Biochemist: The target is retinaldehyde-binding protein 1 from Tephritidae: MVVKPELEELVNVLEKWLKTQPHLPQAIEKPVLVRFIYSMFGDVEAAQRLIELNYALRNKHPHIFLQRDPTDQESQQLLQVADLLPLPGLTPDKNKLLLYRLIDYEADKFNFTASIKVFFMMADLRFVIPDEAGMCDGEVPIFDMAGYSLRHVARTVFSSLRVYMKFVQEAHPVRLKAIHVLNCPSYLDKVLTVVKPFIKSEVFKLVSVHLS

The starting nanobody, numbered sequentially along its chain, is: EVQLVESGGGLVQPGGSLRLSCAASGFKIFFYNMAWFRQAPGKEREGVSGIEVFDEIAYYADSVKGRFTISSDNAKNTVYLQMNSLRPEDTAVYYCARGEGRSPLTLPPDSFAYWGKGTLVTVSS

A model of the two together, with the target as the first chain:
């Protein structure tokens, strides 16, 4: 990965700071540190606080963040049920589109906590695997709700949902630009009413719902 | 505290040149789209030129292509607009603006949240 000199200077500051923080991982890869600095627009102190929260949450929830093997049965079964696809290239605004959709609609096969675990494994891979289109400015998730039924909603694990919502809104070193929800079912308004108290108002303003 | 301070405006004859400066404080321009807009009396504010500082990608309105050059200096945290071959229709108050990040491909004013107070450019014989 080619790191611009301005970012390299800031990454070096973070690396020196990490050595003074024994409670934090000492071998965080440089591309990951770049994302912390970039998501905070070069504010080193904000990046340090974001790293603190990020790894505190990871350590508190090891079944989601630390005990991860993409070849295990849980992850492989989830990947047979859903696509978690970074789309090739960047938008004209330099954003990465991320498509999340079901490929097998049987709700009994949908493991909610596994979906969160795989979501973050894929997100962590995007930090370290170079994108040939260059470094994105932000991300735009696209949630395709085709096939996502009330039976899927009923399988929600609230403890995992709480971790997911806190992490993506407060600790994830990603600039969230917009959220698109496609093929929305008629009951989505009711689901959003229940979930809205857990969503920050600035994040909720990013949501676009597309009926068809 | 985000501040944008324009300078370098003035009175110039047609065919002349001016260089505008936008000194930024409270943030690093490297991480943002920076732009120049202008507003002539009785007209809406329009985009003139923009720069994605991270990749050094410049954008120009058709009316100024070939005459204006946008540039940046990260060490001084400053954006410049070199305006050559000035015409009376270039007369306007010129504003520096900061986008929310590198995102805007085009120069619509509503994608910019922070603005300077402007510097007047008058092109007249």
């Amino acid at each position: 990965m080619v790191v611009k000199p301005e970012l390299e200077e800031l990454v070096n500051v973070l690396e020196k700071w990490l050595k003074t923080q024994p409670h934090l991982p000492q071998a965080i890869e440089k591309p990951v540190l770049v994302r912390f600095i970039y998501s905070m627009f070069g504010d080193v102190e904000a990046a340090q606080r974001l790293i603190e929260l990020n790894y505190a949450l990871r350590n508190k929830h090891p079944h989601i963040f630390l005990q991860r093997d993409p070849t295990d049965q849980e992850s492989q079964q989830l990947l047979q049920v859903a696509d978690l696809l970074p789309l090739p290239g960047l938008t004209p605004d330099k954003n990465k589109l991320l498509l999340y959709r079901l490929i097998d609609y049987e709700a009994d096969k949908f493991n909610f906590t596994a979906s969160i675990k795989v979501f973050f494994m894929m997100a962590d891979l995007r930090f370290v695997i170079p994108d040939e289109a260059g470094m994105c400015d932000g991300e735009v998730p696209i949630f395709d709700m085709a096939g996502y039924s009330l039976r899927h909603v009923a399988r929600t694990v609230f403890s995992s949902l709480r971790v997911y919502m806190k992490f993506v809104q407060e600790a994830h070193p990603v600039r969230l630009k917009a959220i698109h929800v496609l093929n929305c079912p008629s009951y989505l308004d009711k689901v959003l009413t229940v979930v809205k108290p857990f969503i920050k108002s600035e994040v909720f303003k990013l949501v676009s719902v597309h009926l068809s | 505290e985000v501040q944008l301070v324009e300078s370098g405006g003035g009175l110039v004859q047609p065919g002349g040149s001016l260089r505008l400066s936008c000194a930024a404080s409270g943030f690093k321009i490297f991480f943002y789209n920076m732009a120049w807009f202008r507003q002539a009396p009785g007209k809406e504010r329009e985009g003139v030129s923009g720069i994605e500082v991270f990749d050094e990608i410049a954008y120009y309105a058709d009316s100024v292509k070939g005459r204006f050059t946008i540039s940046s200096d990260n060490a001084k945290n400053t954006v410049y607009l070199q305006m050559n071959s000035l015409r009376p229709e270039d007369t306007a108050v010129y504003y520096c603006a900061r986008g929310e990040g590198r995102s805007p491909l085009t120069l619509p004013p509503d994608s910019f949240a922070y603005w300077g107070k402007g510097t007047l450019v008058t092109v007249s014989s």

Structural biologist: Every structure and every effect on binding here is computed, not measured.

Biochemist: Take the binder mutations Phe31Trp+Arg102Lys+Ser103Asn. Phe31, in CDR1, sits against target Leu7, Leu10, Ile37, Tyr38, Phe41 and Gly42. In CDR3, Arg102 hydrogen-bonds to target Tyr38 and the Met135 backbone, while Ser103 grazes Asp93 and Asp137. Do they help or harm predicted binding?

Structural biologist: They harm it greatly, leaving no reliable pose. Tryptophan may crowd the hydrophobic patch, and lysine cannot reproduce arginine's spread of hydrogen bonds.

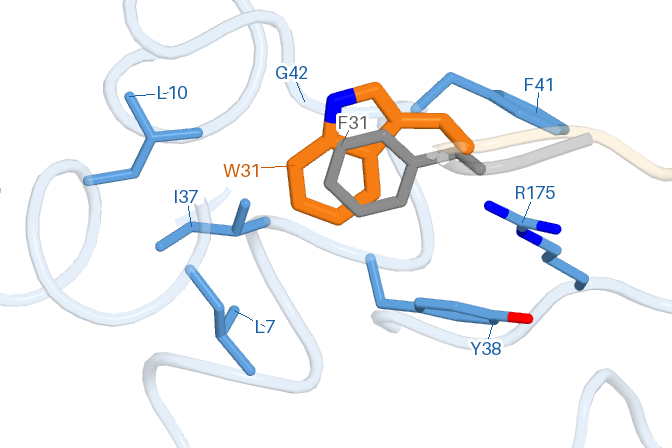
Phe31Trp near target Leu7, Tyr38 and Phe41, with the old side chain gray, the new one orange and target residues blue. Only one of the repeated predictions is pictured each time, with dashes for its possible hydrogen bonds; only those that persist from model to model count as bonds in the text.

Biochemist: Is Phe31Tyr+Tyr32Gly+Gly101Ala a weaker or stronger partner? Binder Tyr32 rests on target Phe41, which Gly101 only brushes.

Structural biologist: Much weaker, it appears, with no convincing modelled complex. A hydroxyl at 31 may suit the greasy patch poorly, and glycine removes the ring at 32.

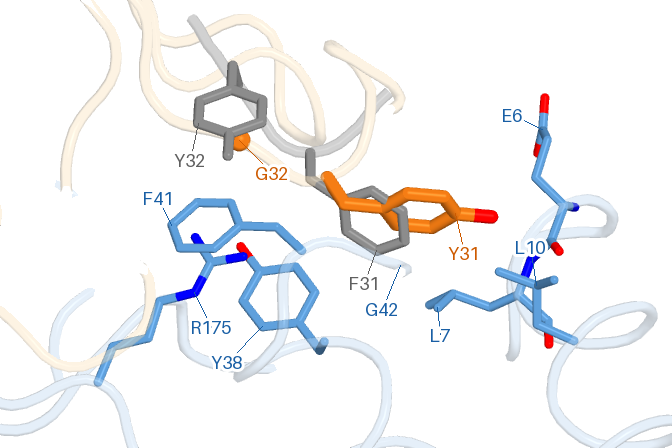
Phe31Tyr+Tyr32Gly near target Leu7, Tyr38 and Phe41.

Biochemist: Does Ser103Gly+Pro104Arg tighten or loosen the modelled complex? Both old residues skim target Asp93.

Structural biologist: It tightens it, and this becomes the parent sequence. Arg104 lies against target Pro92, with a hydrogen bond between their backbones. Unlike proline, arginine has a backbone NH to donate, and glycine may help the loop settle. The gain comes despite binder Phe54 leaving target Met135 and binder Asp55 losing its salt bridge to Lys4.

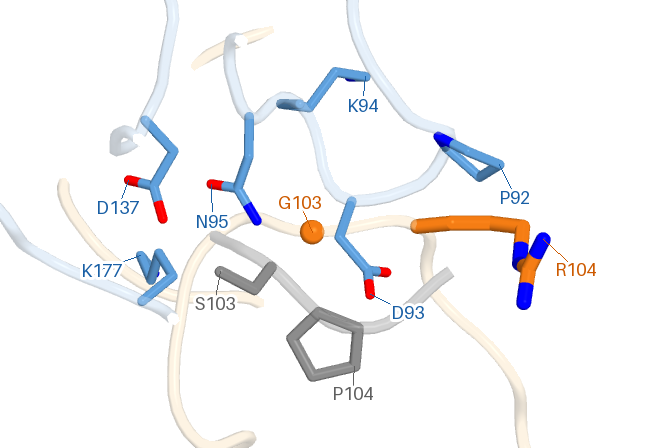
Ser103Gly+Pro104Arg near target Pro92, Asp93 and Lys94.

Biochemist: Is Phe30Val+Phe54Arg+Asp55Trp worse than the parent sequence? Phe30 covers target Lys4, Glu6 and Leu7. In CDR2, Phe54 contacts target Lys4, Leu7 and Tyr38, and Asp55 pairs with Lys94.

Structural biologist: Yes, it is predicted to be far worse, and its position is uncertain. Two rings and a salt bridge go together, so any of these losses could matter.

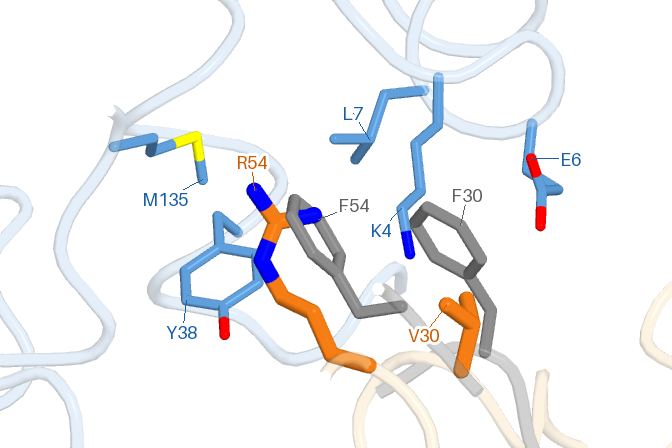
Phe30Val+Phe54Arg near target Lys4, Leu7 and Tyr38.

Biochemist: How does Phe54Tyr+Ala58Thr+Ala113Val change affinity? Phe54 also bonds to target Lys4 through its backbone; neither alanine makes steady contact.

Structural biologist: It raises predicted affinity, giving a new parent sequence. Tyr54 keeps those contacts and reaches target Met135, while binder Arg102 stops packing against Tyr38 but keeps the hydrogen bond. The longer aromatic side chain plausibly fits better, though Thr58 and Val113 could contribute indirectly.

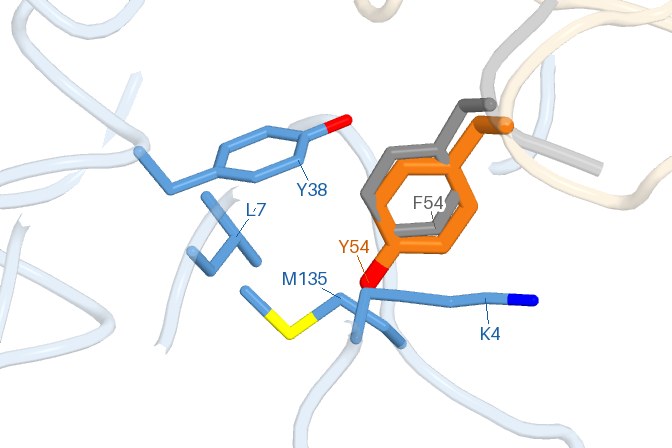
Phe54Tyr near target Lys4, Leu7, Tyr38 and Met135.

Biochemist: Does Phe30Leu+Phe31Leu+Gly103Phe help or harm? The phenylalanines flank target Leu7, and Gly103 lies lightly against target Pro92, Asp93 and Lys94.

Structural biologist: It harms predicted binding severely; no dependable pose emerges. Leucine may lack the flat surface needed, or a ring at 103 may crowd the loop.

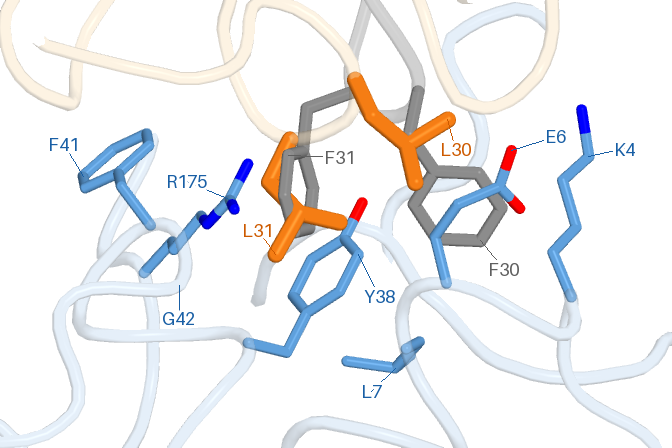
Phe30Leu+Phe31Leu near target Lys4, Leu7 and Phe41.

Biochemist: Is Lys28Leu+Phe31Asp weaker or stronger? Lys28 now leans on target Gly42, and Phe31 on Leu7, Tyr38, Phe41 and Gly42.

Structural biologist: Far weaker in the prediction, which cannot place it reliably. Burying a carboxylate among hydrophobic residues is probably costly.

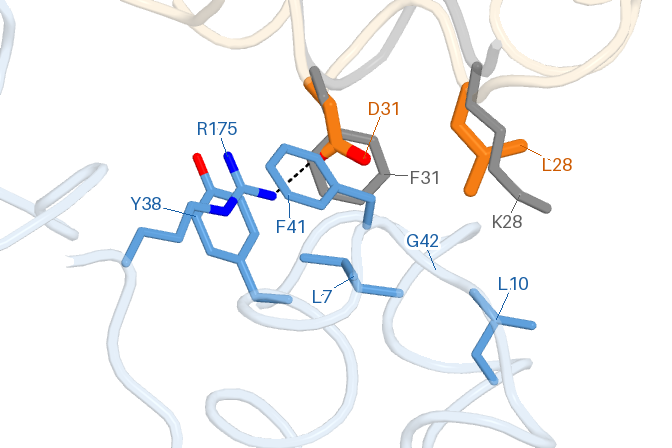
Lys28Leu+Phe31Asp near target Leu7, Phe41 and Gly42.

Biochemist: Does Lys28Asp+Phe30Tyr+Tyr32Ile tighten or loosen the complex? The old residues meet target Gly42, the Lys4 to Leu7 stretch and, faintly, Phe41, respectively.

Structural biologist: It loosens the modelled complex drastically, with no trustworthy arrangement left. The charge reversal, added hydroxyl and lost ring cannot be separated.

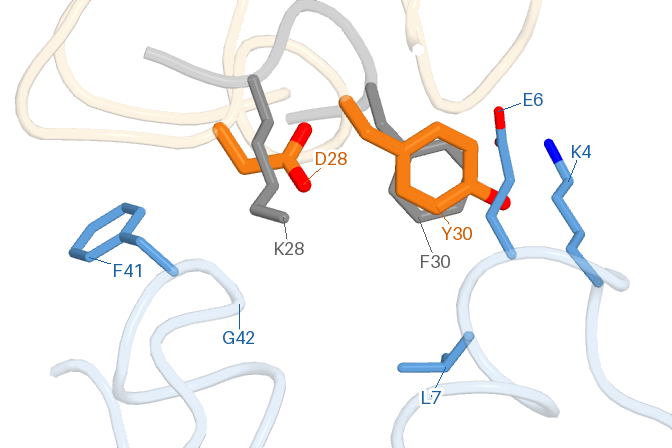
Lys28Asp+Phe30Tyr near target Glu6, Leu7 and Gly42.

Biochemist: Is Phe31Ile+Asp55Thr worse than the parent sequence? It replaces the ring on the target's hydrophobic patch and an acid paired with target Lys94.

Structural biologist: Yes, far worse by prediction, and no pose is credible. Branched isoleucine may fit the patch badly, and threonine cannot form a salt bridge.

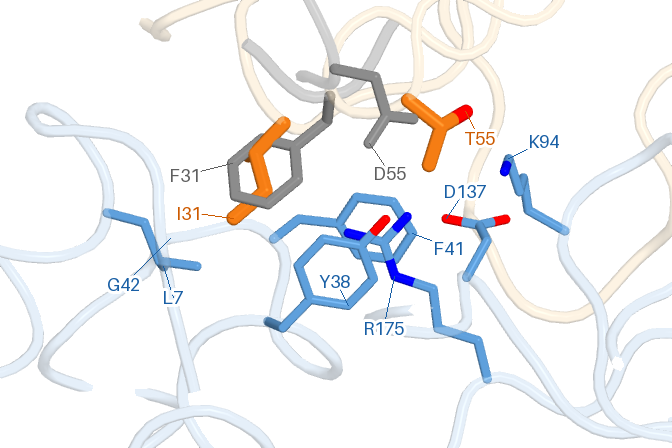
Phe31Ile+Asp55Thr near target Tyr38, Phe41 and Lys94.

Biochemist: How does Glu52Asp+Arg102Tyr+Arg104Lys change affinity? Glu52 pairs with target Lys94. Arg102 now forms a salt bridge to target Asp137 besides its hydrogen bonds, and Arg104 holds Pro92.

Structural biologist: It lowers expected affinity sharply, and the binder finds no clear position. I suspect Tyr102, which lacks arginine's charge and branching donors.

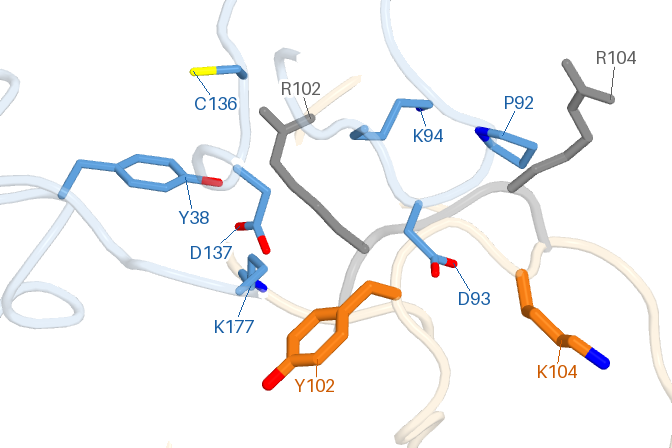
Arg102Tyr+Arg104Lys, overlaid on the parent's pose, near target Tyr38, Pro92 and Asp137.

Biochemist: Does Glu52Asp+Asp110Glu help or harm? Again Glu52 starts paired with target Lys94; Asp110 has no lasting contact.

Structural biologist: It helps predicted binding and becomes the parent sequence. Asp52 keeps the salt bridge. Binder Phe31 regains target Leu10, and the backbones of binder Arg102 and Arg104 bond to target Asp137 and Asp93, respectively. The shorter acid may draw the surfaces closer, though Glu110 could contribute. The previous design's loss thus probably came from replacing arginine.

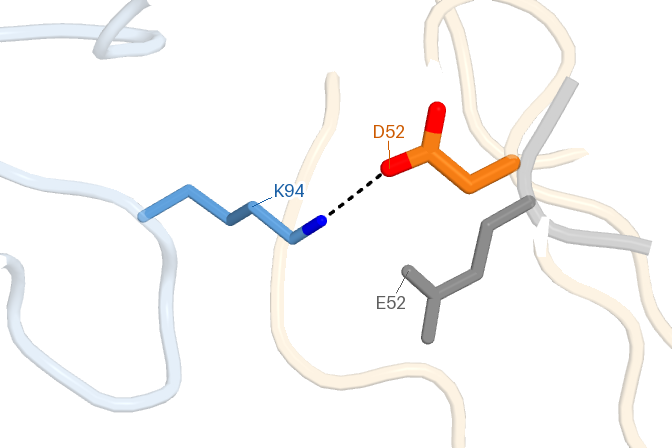
Glu52Asp beside target Lys94.

Biochemist: Is Arg102Pro+Arg104Asn weaker or stronger? Arg102 links target Tyr38, Met135 and Asp137; Arg104 engages Pro92 and Asp93.

Structural biologist: Much weaker, the model suggests. Pro102 only rests on target Asp93, and Asn104 scarcely reaches it. Losing the arginines' hydrogen bonds and packing likely explains this.

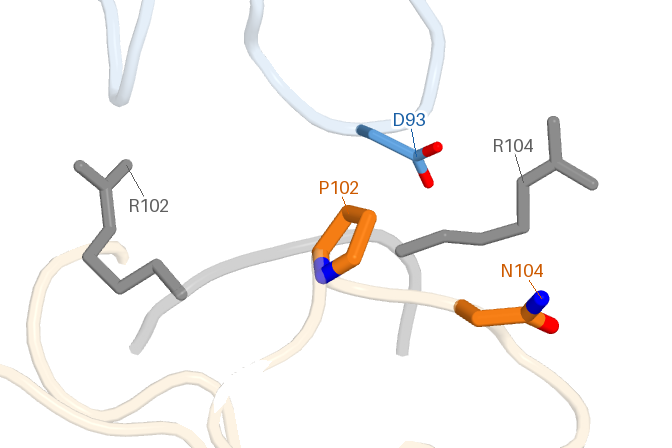
Arg102Pro+Arg104Asn near target Asp93, with the old binder overlaid on the new pose.

Biochemist: Does Lys28Tyr+Asp55Arg+Gly103Gln tighten or loosen things? These positions meet target Gly42, Lys94 and, lightly, the Pro92 loop.

Structural biologist: The computed complex loosens greatly and has no settled geometry. Arg55 would face target Lys94 with like charge, a plausible cause.

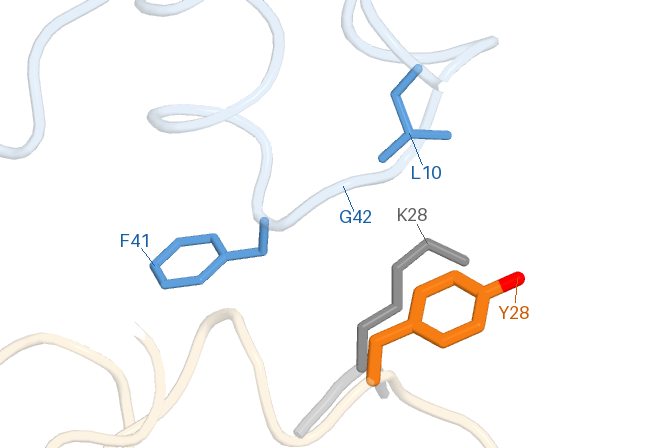
Lys28Tyr near target Leu10, Phe41 and Gly42.

Biochemist: Is Phe30Arg+Asp55Ala+Gly103Glu worse than the parent sequence? Phe30 contacts target Lys4, Glu6 and Leu7, Asp55 pairs with Lys94, and Gly103 grazes Asp93.

Structural biologist: Yes, predicted binding is far worse, without a reliable pose. A ring and a salt bridge vanish, and Glu103 might repel target Asp93.

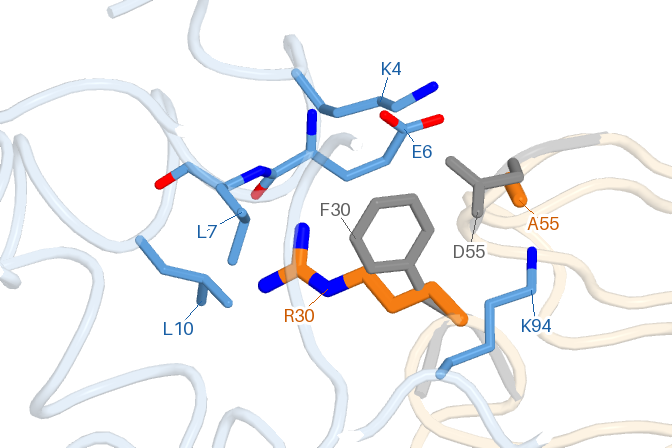
Phe30Arg+Asp55Ala, overlaid on the parent's pose, near target Lys4, Leu7 and Lys94.

Biochemist: How does Asn33Asp+Gly99Ala change affinity? Neither binder residue steadily touches the target.

Structural biologist: It lowers predicted affinity. The replacements make no steady contact either, yet binder Arg104 lets go of target Pro92 and Asp93, suggesting an indirect shift in CDR3.

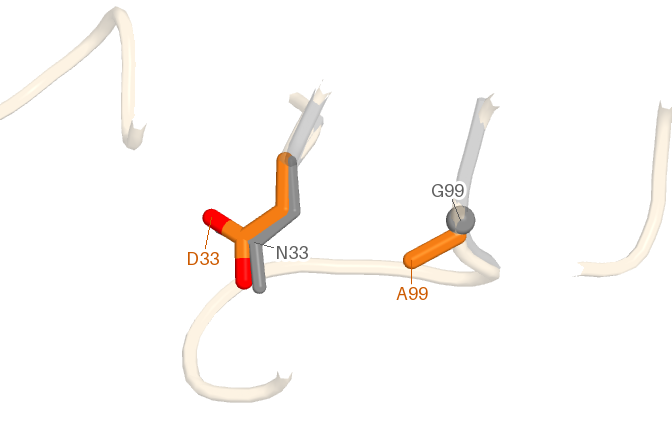
Asn33Asp+Gly99Ala, with no target residue close enough to draw.

Biochemist: Does Phe30His+Arg102Lys help or harm? Phe30 lies on target Lys4, Glu6 and Leu7, and Arg102 bonds to Tyr38, Met135 and Asp137.

Structural biologist: It harms modelled binding badly, leaving the placement uncertain. Keeping a ring and a positive charge seems insufficient: histidine is more polar, and lysine lacks the guanidinium group.

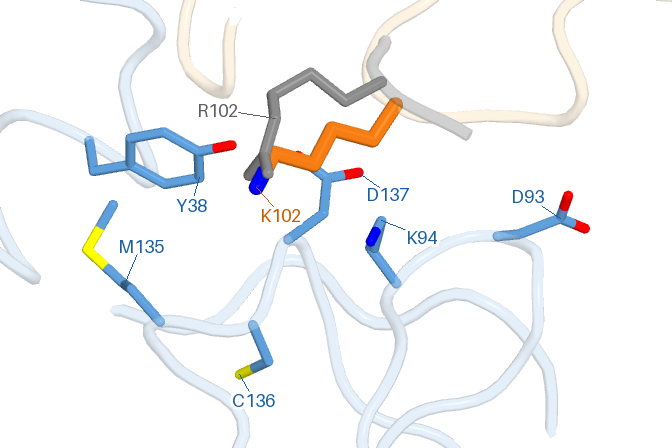
Arg102Lys near target Tyr38, Met135 and Asp137.

Biochemist: Is Asn33Asp+Arg104Pro weaker or stronger? Asn33 stays off the target, while Arg104 contacts target Pro92 and bonds to Asp93.

Structural biologist: Far weaker, as predicted here. Pro104 touches target Asp93 but loses Pro92 and the hydrogen bond, presumably for want of a backbone NH. Asp33 may add to the loss.

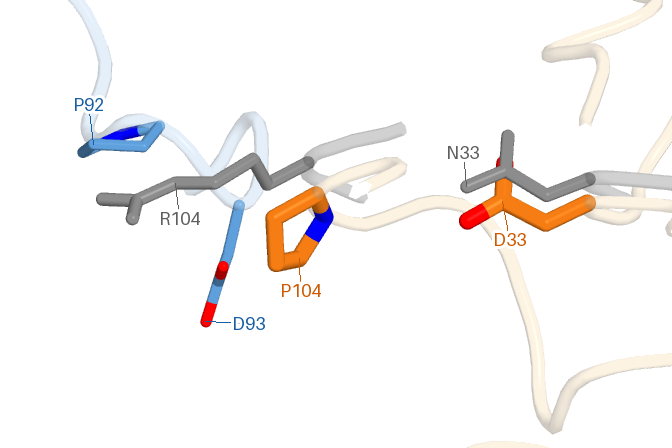
Asn33Asp+Arg104Pro near target Pro92 and Asp93.

Biochemist: Does Arg104Pro+Ser111Asp+Phe112Tyr tighten or loosen the complex? Only Arg104 makes steady contact, with target Pro92 and Asp93.

Structural biologist: It loosens the modelled complex, though less than the previous design does. Pro104 nestles against both target residues, which may soften the loss, but the hydrogen bond is again missing.

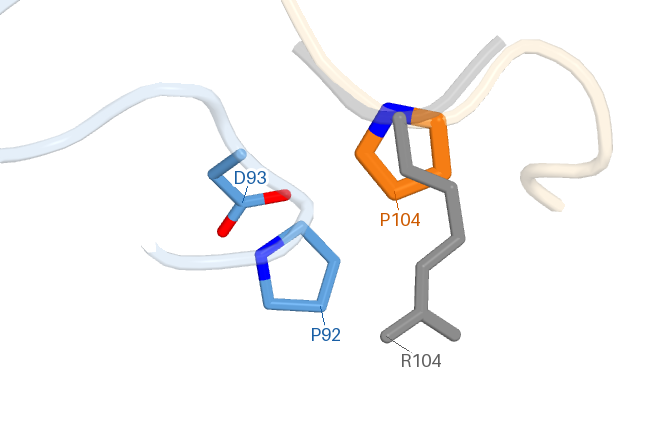
Arg104Pro near target Pro92 and Asp93.

Biochemist: Which design comes out best?

Structural biologist: The one carrying Glu52Asp+Phe54Tyr+Ala58Thr+Ser103Gly+Pro104Arg+Asp110Glu+Ala113Val, predicted to bind far better than the start, with a confidently modelled interface: EVQLVESGGGLVQPGGSLRLSCAASGFKIFFYNMAWFRQAPGKEREGVSGIDVYDEITYYADSVKGRFTISSDNAKNTVYLQMNSLRPEDTAVYYCARGEGRGRLTLPPESFVYWGKGTLVTVSS

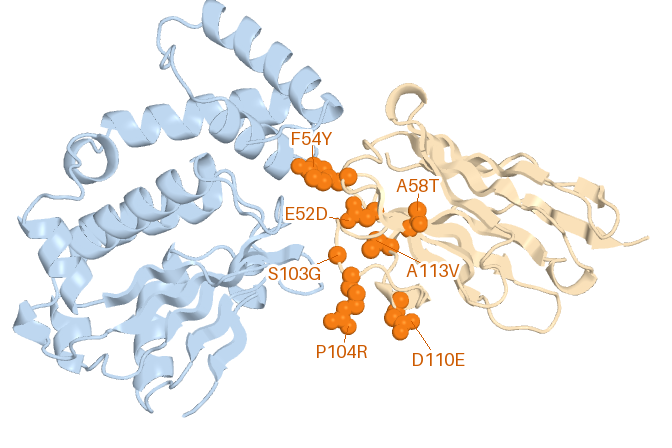
The final complex, with the target pale blue, the binder pale orange and side chains that differ from the start as orange spheres.

Biochemist: What does this target want from a binder?

Structural biologist: The predictions favor aromatic rings on its hydrophobic face: binder Phe30 over target Lys4, Glu6 and Leu7, Phe31 among Leu7, Leu10, Tyr38, Phe41 and Gly42, and Tyr54 reaching Met135. They favor aspartates at binder 52 and 55 to pair with target Lys94. In CDR3, they favor Arg102 linking target Tyr38, Met135 and Asp137, a small Gly103, and Arg104 lying on Pro92 with its backbone bonded to Asp93.

They argue against replacing Phe30, Phe31 or Arg102, even conservatively, removing the acid at 55, or putting bulk at 103 or proline at 104. Positions away from the contact surface deserve care too. Because every design combines mutations, each single-position preference remains an inference.